Interface changes in a minibinder against a Gallionella chalcone isomerase domain-containing protein

The binder covers a mixed surface on a chalcone isomerase domain-containing protein from Gallionella. A hydrophobic loop projects from strands bearing basic side chains, and beside them lie a partly acidic loop and one face of a helix. Every structure and binding effect described here is a computed estimate, not a measurement.

Target sequence: MKKKLLCAIFLLLSYSTQAVEIDGVELPDVVHLGNSNLVLNGAGVRSKFIFDVYVTALYLSAKKNMATAVLSDLGEKRIAMYFLDDISAANLLYSFDEGIRENHSAAELAAMKEDLHKFDVICHRMVRLKAGDVVLFDYQIGTGTQVRVNGGLRGTIAGSSFYNMLLKIWLGEKPMQQDLKLKLLGGF

Starting binder, 64 residues: MTEEEKKEFEERAKKELKEFLKKIYPDNGEEGYEFMSEESYAAFMERFYKEFEEEKEKERKEKE

A model of the two together, with the target as the first chain:
Amino acid sequence: MKKKLLCAIFLLLSYSTQAVEIDGVELPDVVHLGNSNLVLNGAGVRSKFIFDVYVTALYLSAKKNMATAVLSDLGEKRIAMYFLDDISAANLLYSFDEGIRENHSAAELAAMKEDLHKFDVICHRMVRLKAGDVVLFDYQIGTGTQVRVNGGLRGTIAGSSFYNMLLKIWLGEKPMQQDLKLKLLGGF
Amino acid sequence: MTEEEKKEFEERAKKELKEFLKKIYPDNGEEGYEFMSEESYAAFMERFYKEFEEEKEKERKEKE
């Protein structure tokens, strides 16, 4: 209709593959899990009071901006935690247990009792985490939930049911930290 | 406060809070902040801020 040239409006949005940096932690845009490539969906800082505890990053097969979309996604996932402070496994597990309890009914907790026990045992084997340590919670189809510390596998929880309990710590209706939930979902 | 004083405040607050937490949660060490209530935190920070500001005001007056 108009004779105006529109080429200036269609600036190529470069597909950025550059790493994101948060609190001195460089986060890759893509990670490899098994034969899958996962993209960085979002990341933020877990803080308690004036302390920055860890950087969390969420990796998915495709970007999603709603918690319900992430929780209904049956694909492979990663929660990466890059620790900024020292913390005992007991103190860290206290916060995870609180997040799990806040986001699940008594019936849901009872149904997952064995898996929750396995998770508790795996976490206590960490003993202590130091600033600079990396903890990965991976969901891999056919394998289940894998826990890694600094590249070393610490345990596996079979099945597909448990990983969403972990996700709800950060993405549930009562997340451990509301601004972190928004950032993991690609917000600001 | 100046930007320099803000940085000093944060560094000292973290250090002193960790020392305080060792005293009140001896089994949890410096990481006891996961157990600390918001009320206890607010009380600590209010007291620390007041003491910090009094110290900085005294320092300013000594330079005059």

In the starting design, Lys14, Leu17 and Lys18 of the binder's first helix, Met36 of its loop and Tyr41 of its second helix gather around the target's hydrophobic Phe49, Ile50 and Phe51. Elsewhere in the binder loop, Tyr33 lies against target Lys48, Phe51 and Val53, while Asn28 and Phe35 meet the target helix. Binder Lys18, Glu31 and Glu34 form salt bridges with target Asp85, Arg128 and Arg46, respectively. Each mutant is made from, and compared with, the best design so far, called the incumbent.

The K18Y, E34Q, F35Y, S37V mutant is predicted to be a greatly impaired binder. It removes the charges that pair with target Asp85 and Arg46 and adds a hydroxyl to the ring beside target Asn91 and Tyr94. The lost salt bridges may matter, but the mutant cannot be placed reliably and no change is isolated.

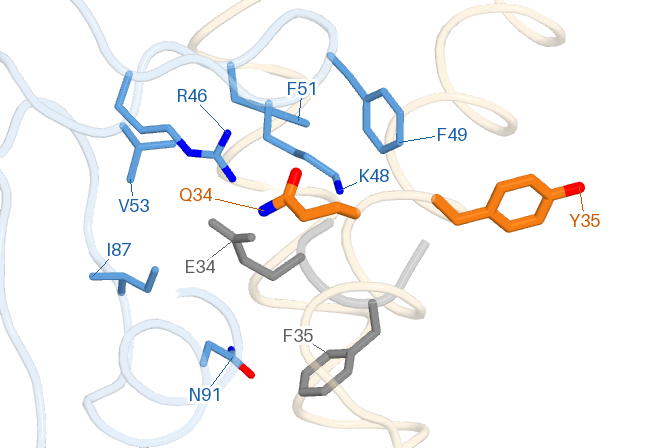
E34Q and F35Y overlaid on the incumbent's pose near target Arg46 and Asn91, with old side chains gray, new ones orange and target residues blue. Each close-up shows one of several predicted models, with close polar atoms joined by dashes; the text counts only contacts that most of the models share.

Y33L is classified as strongly affinity-reducing in the prediction. Binder Tyr33 rests on target Lys48, Phe51 and Val53 and hydrogen-bonds to target Asp85. Leucine has neither the broad ring nor the hydroxyl, and the mutant finds no dependable pose, suggesting that hydrophobicity alone is insufficient here.

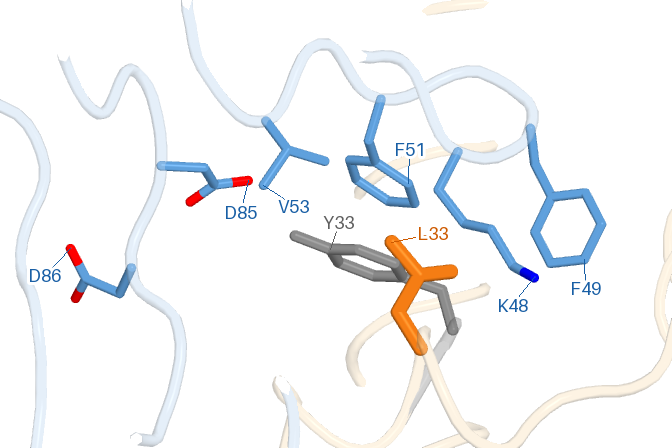
Y33L beside target Lys48, Phe51, Val53 and Asp85.

After K14R, S37D, Y41F and M45V, computed affinity is much reduced. All the original side chains face the target's hydrophobic loop, Lys14 and Tyr41 closely and the others only marginally. Placing aspartate near target Phe49 could be costly, although the mutant's position is too uncertain to assign a cause.

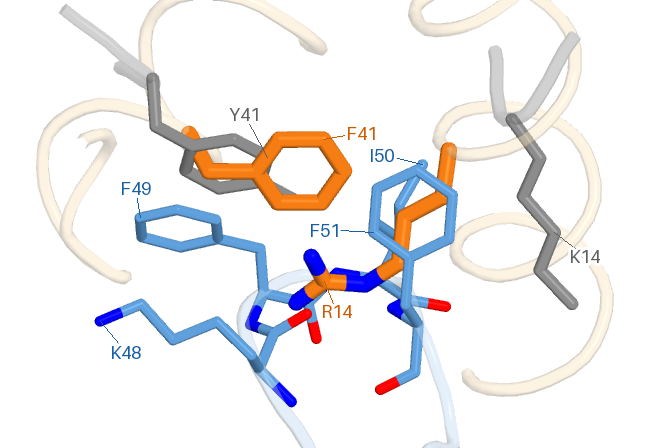
K14R and Y41F overlaid on the incumbent's pose around target Phe49, Ile50 and Phe51.

The K18W, N28Y, E31F, Y41I mutant seems, as modelled, to bind far less strongly than the incumbent. Bulky aromatics replace the polar partners of target Asp85, Asn91 and Arg128, and the ring against target Phe49 and Ile50 disappears. No clear binding arrangement emerges, perhaps through both crowding and lost charge pairing.

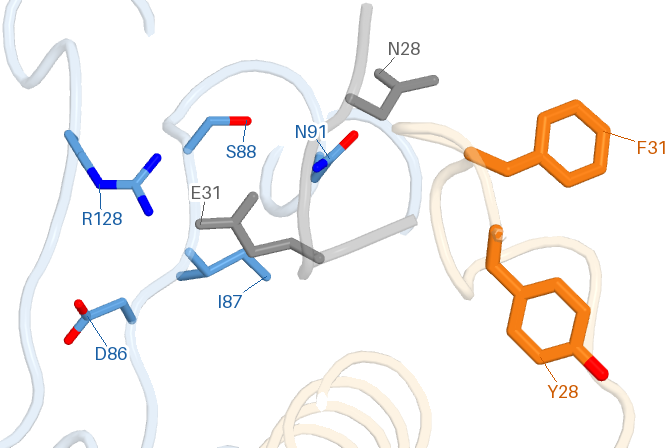
E31F and N28Y overlaid on the incumbent's pose near target Asp86, Asn91 and Arg128.

For F35H, the predicted verdict is an improved binder. Phenylalanine simply rests against target Asn91 and Tyr94, whereas histidine keeps the Tyr94 contact and hydrogen-bonds to Asn91. A polar ring probably suits this partly polar helix face better. Elsewhere, binder Glu31 gains a hydrogen bond to the backbone of target Ser88, and binder Tyr33 loses its bond to target Asp85. This mutant becomes the incumbent.

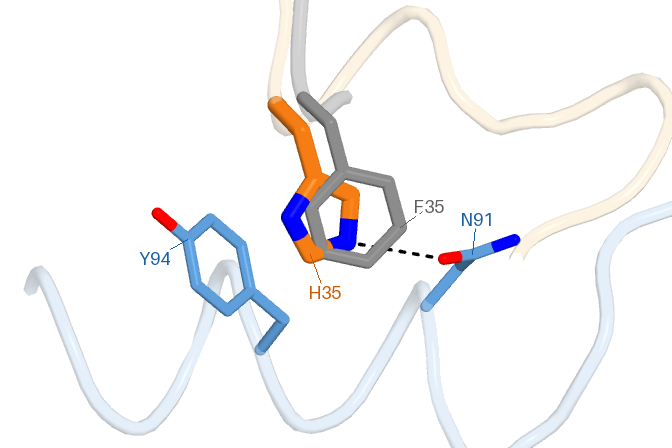
F35H beside target Asn91 and Tyr94.

Y41M falls in the strongly affinity-reducing class by prediction. Tyrosine spans target Phe49 and Ile50, but methionine reaches only Phe49, and binder Met36 loses its own contact with that residue. A new hydrogen bond from binder Asn28 to target Asn91 apparently cannot offset the thinner cover over the hydrophobic loop.

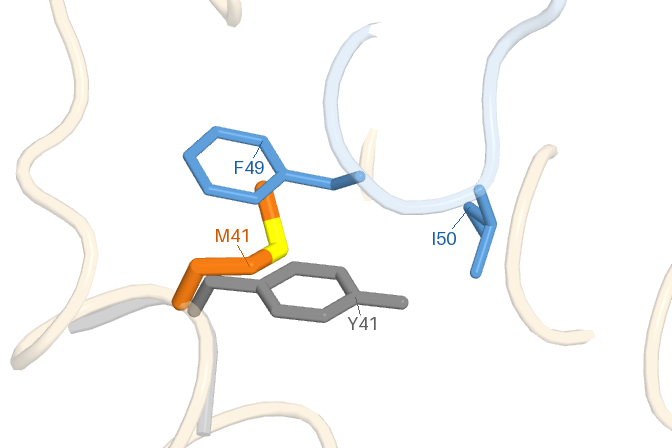
Y41M beside target Phe49 and Ile50.

Expected affinity after N28Q, E31A, Y33F and E38D is sharply reduced. In the incumbent, Glu31 lies along target Asp86, Ile87 and Asn91, bonds to the target Ser88 backbone and pairs with target Arg128. Alanine cannot reproduce that network, making it a plausible cause, but the other changes are confounded with it and the pose is unresolved.

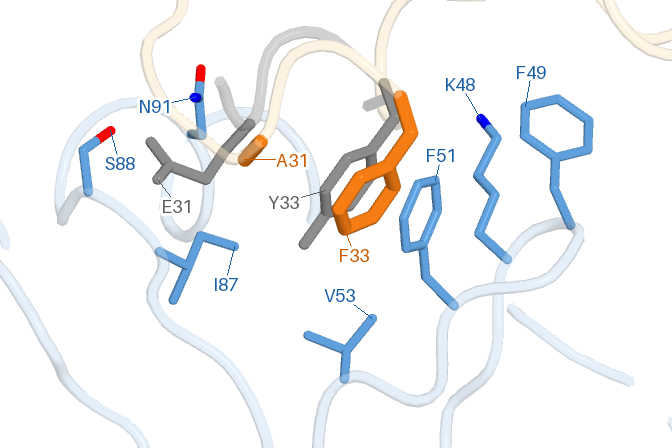
Y33F and E31A near target Lys48, Phe51, Ile87 and Ser88.

With L17W, K18Y, E34R and E38F, the modelled binder appears to hold the target far more weakly than the incumbent does. Large rings replace the side chains beside target Phe51, and the salt bridges to target Asp85 and Arg46 can no longer form. Without a trustworthy placement, steric and electrostatic explanations both remain open.

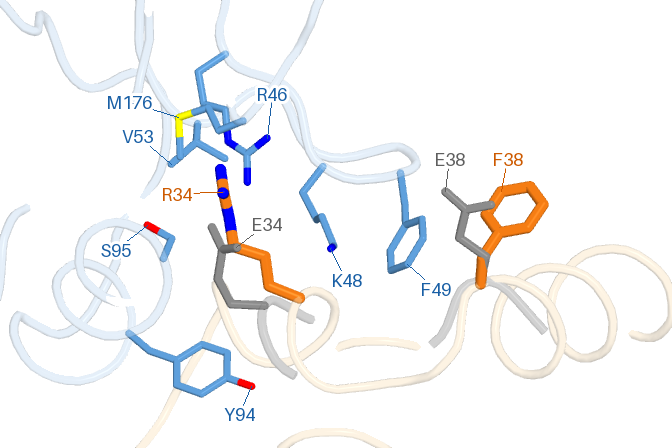
E34R and E38F overlaid on the incumbent's pose near target Arg46, Lys48 and Phe49.

The K6Y, E34P, H35F, E54K mutant is computed to be severely impaired. Binder Pro34 and Phe35 both contact target Tyr94, but the salt bridge to target Arg46 and the histidine's bond to target Asn91 are gone, as is packing between binder Glu31 and Asn91. New contacts from binder Leu21, Asn28 and Tyr33 apparently do not compensate. Binder positions 6 and 54 make no persistent target contact before or after.

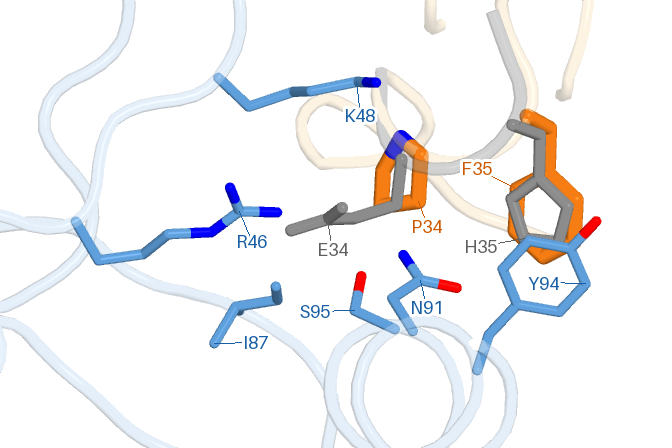
E34P and H35F near target Arg46, Asn91 and Tyr94.

The prediction classes A13L, E34R, H35Q and S37N together as strongly affinity-reducing. The charge facing target Arg46 is reversed and the ring against target Tyr94 is removed, while the other changes enlarge residues that only graze the hydrophobic loop. The docking is too uncertain to show whether glutamine keeps a bond to target Asn91.

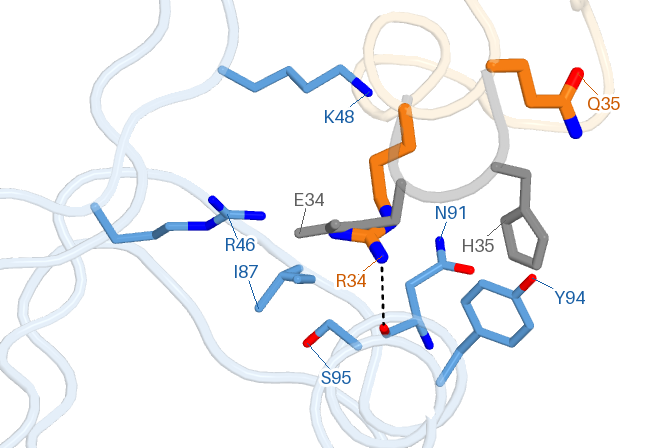
E34R and H35Q near target Arg46, Asn91 and Tyr94.

After Y41G, predicted affinity is reduced. Glycine only brushes target Phe49 and leaves target Ile50, again suggesting that the tyrosine provides useful cover. Binder Asn28, Tyr33 and Glu34 gain contacts with target Asn91, Phe49 and Ser95, respectively, while binder Glu31 loses its packing against Asn91. The contacts do not clearly explain why glycine costs less than methionine.

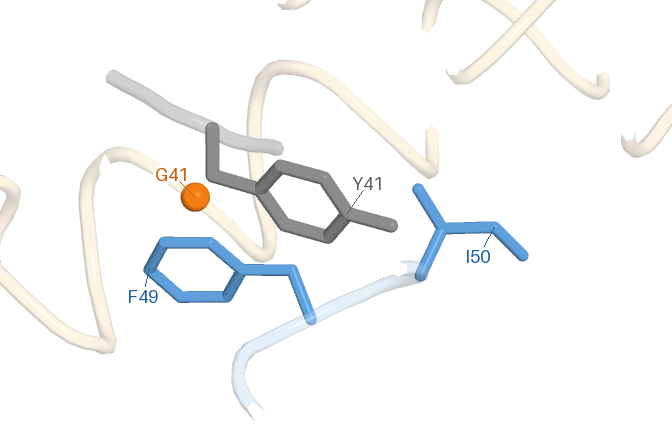
Y41G beside target Phe49 and Ile50.

The K14A, K18L, E31Q, E34Y mutant seems in the model to bind much less strongly than the incumbent. It neutralizes the partners of target Asp85, Arg128 and Arg46 and shortens the side chain lying across target Ile50 and Phe51. Any of these losses could account for its lack of a settled pose.

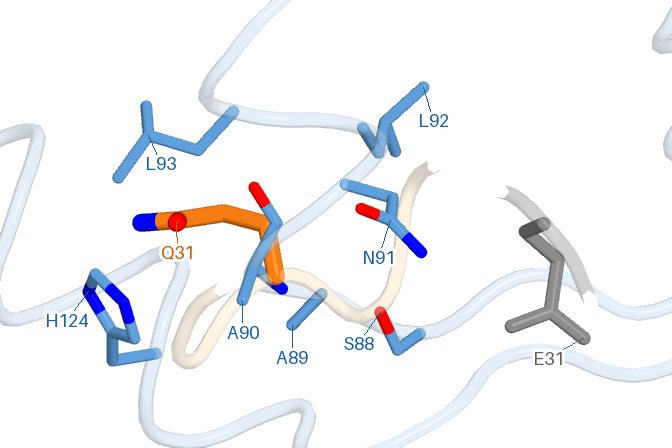
E31Q overlaid on the incumbent's pose near target Ser88 and Asn91.

For L17R, E31R, E34L and E38M, the computed verdict is a greatly impaired binder. One arginine replaces the leucine against target Ile50 and Phe51, and another replaces the glutamate paired with target Arg128. Buried charge and repulsion are both plausible penalties, though no reliable complex is available to show either.

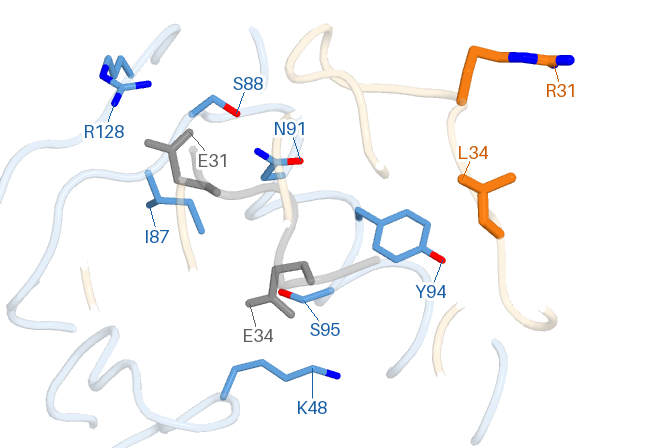
E34L and E31R overlaid on the incumbent's pose near target Lys48, Asn91 and Arg128.

The K18M, N28H, G32L, H35F mutant is predicted to be strongly affinity-reducing. It gives up the salt bridge to target Asp85 and the bond from binder His35 to target Asn91. Replacing glycine may also restrict the shape of the binder loop, but the new contacts cannot be established.

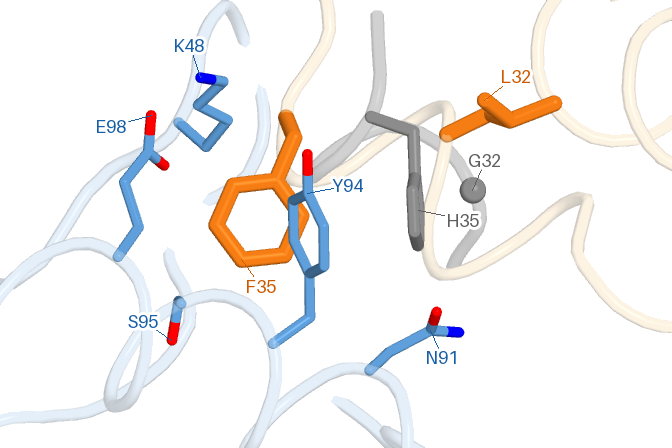
H35F and G32L overlaid on the incumbent's pose near target Asn91 and Tyr94.

Modelled affinity after E34R alone is much reduced. A long, positive side chain replaces the glutamate paired with target Arg46, in a region that also holds target Lys48, and the binder no longer has a well-defined position. Repulsion is a likely reason, and it may contribute in the earlier mutants carrying this change.

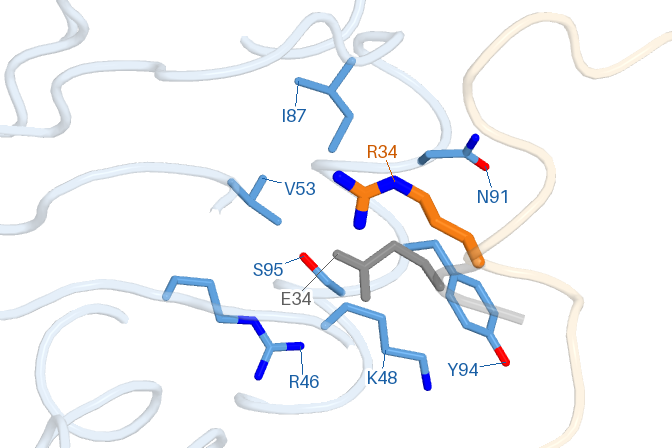
E34R near target Arg46, Lys48 and Val53.

The K14Q mutant appears, by prediction, to bind far less strongly than the incumbent. Binder Lys14 lies against target Ile50 and Phe51 without forming a salt bridge to the target. Its long hydrocarbon stem may cover these residues better than the shorter glutamine can. The mutant's pose is indeterminate, and the contacts do not explain so large an effect.

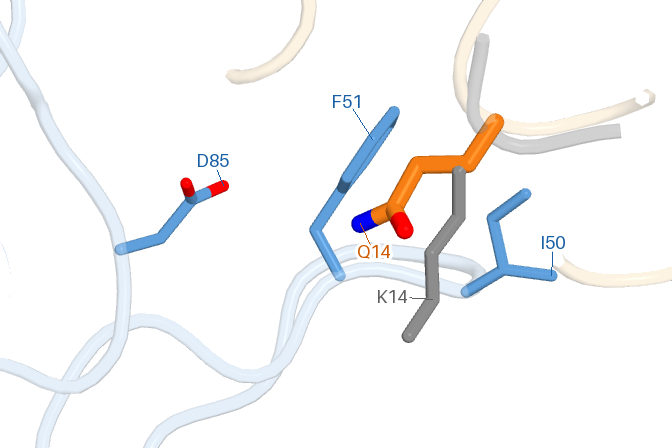
K14Q overlaid on the incumbent's pose near target Ile50, Phe51 and Asp85.

The E5D, E10L, E30P, E34M mutant is predicted to be an improved binder. Binder Met34 gives up the salt bridge to target Arg46 and instead nestles among target Lys48, Val53, Ile87, Asn91 and Ser95. Binder Leu10 reaches target Ile50, where glutamate made no lasting contact. Binder Met45 also closes onto Ile50, while binder Tyr33 leaves target Val53. Binder positions 5 and 30 remain without a stable contact. Added nonpolar packing probably outweighs the lost charge pair, although no individual change can be credited. All four are carried forward.

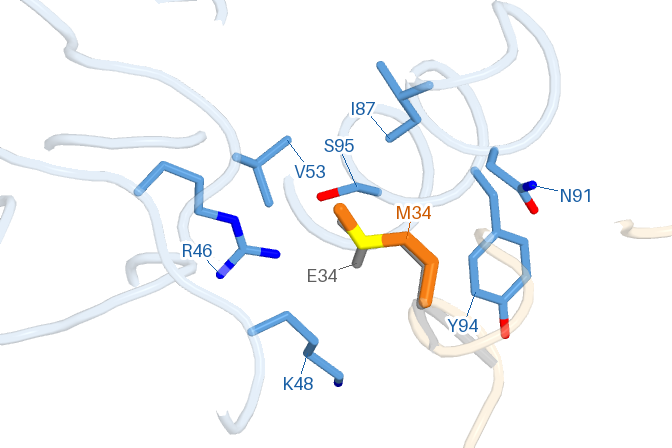
E34M among target Arg46, Lys48, Val53, Ile87, Asn91 and Ser95.

The best design overall combines E5D, E10L, E30P, E34M and F35H. It is predicted to be far better than the starting design, and its interface is modelled with confidence.

Final binder: MTEEDKKEFLERAKKELKEFLKKIYPDNGPEGYMHMSEESYAAFMERFYKEFEEEKEKERKEKE

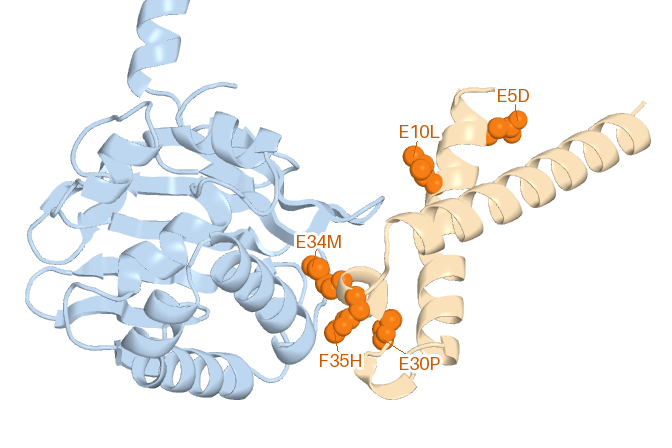
The whole final complex, with the target pale blue, the binder pale orange and side chains that differ from the start as orange spheres.

The predictions favor a binder that surrounds target Phe49, Ile50 and Phe51 with nonpolar surface. Binder Leu10, Leu17, Met36 and Met45 supply it, together with the rings of Tyr33 and Tyr41 and the stems of Lys14 and Lys18. Single changes support keeping lysine at position 14 and tyrosine at positions 33 and 41. On the polar side, the predictions favor histidine at binder position 35, where a ring can both contact target Tyr94 and hydrogen-bond to target Asn91. The best design also retains the backbone bond between binder Asn28 and Asn91, and pairs binder Lys18 and Glu31 with target Asp85 and Arg128, although these positions are only varied alongside others.

At binder position 34, glutamate offers a salt bridge, but the favored combination has a flexible methionine reaching between the target's strands and helix. Leucine and tyrosine there occur only in poorly faring combinations, so a general preference for hydrophobic residues is not established. The predictions argue against arginine at position 34, against trimming the side chains that cover the hydrophobic loop and, more tentatively, against replacing several polar contacts at once with bulky aromatics.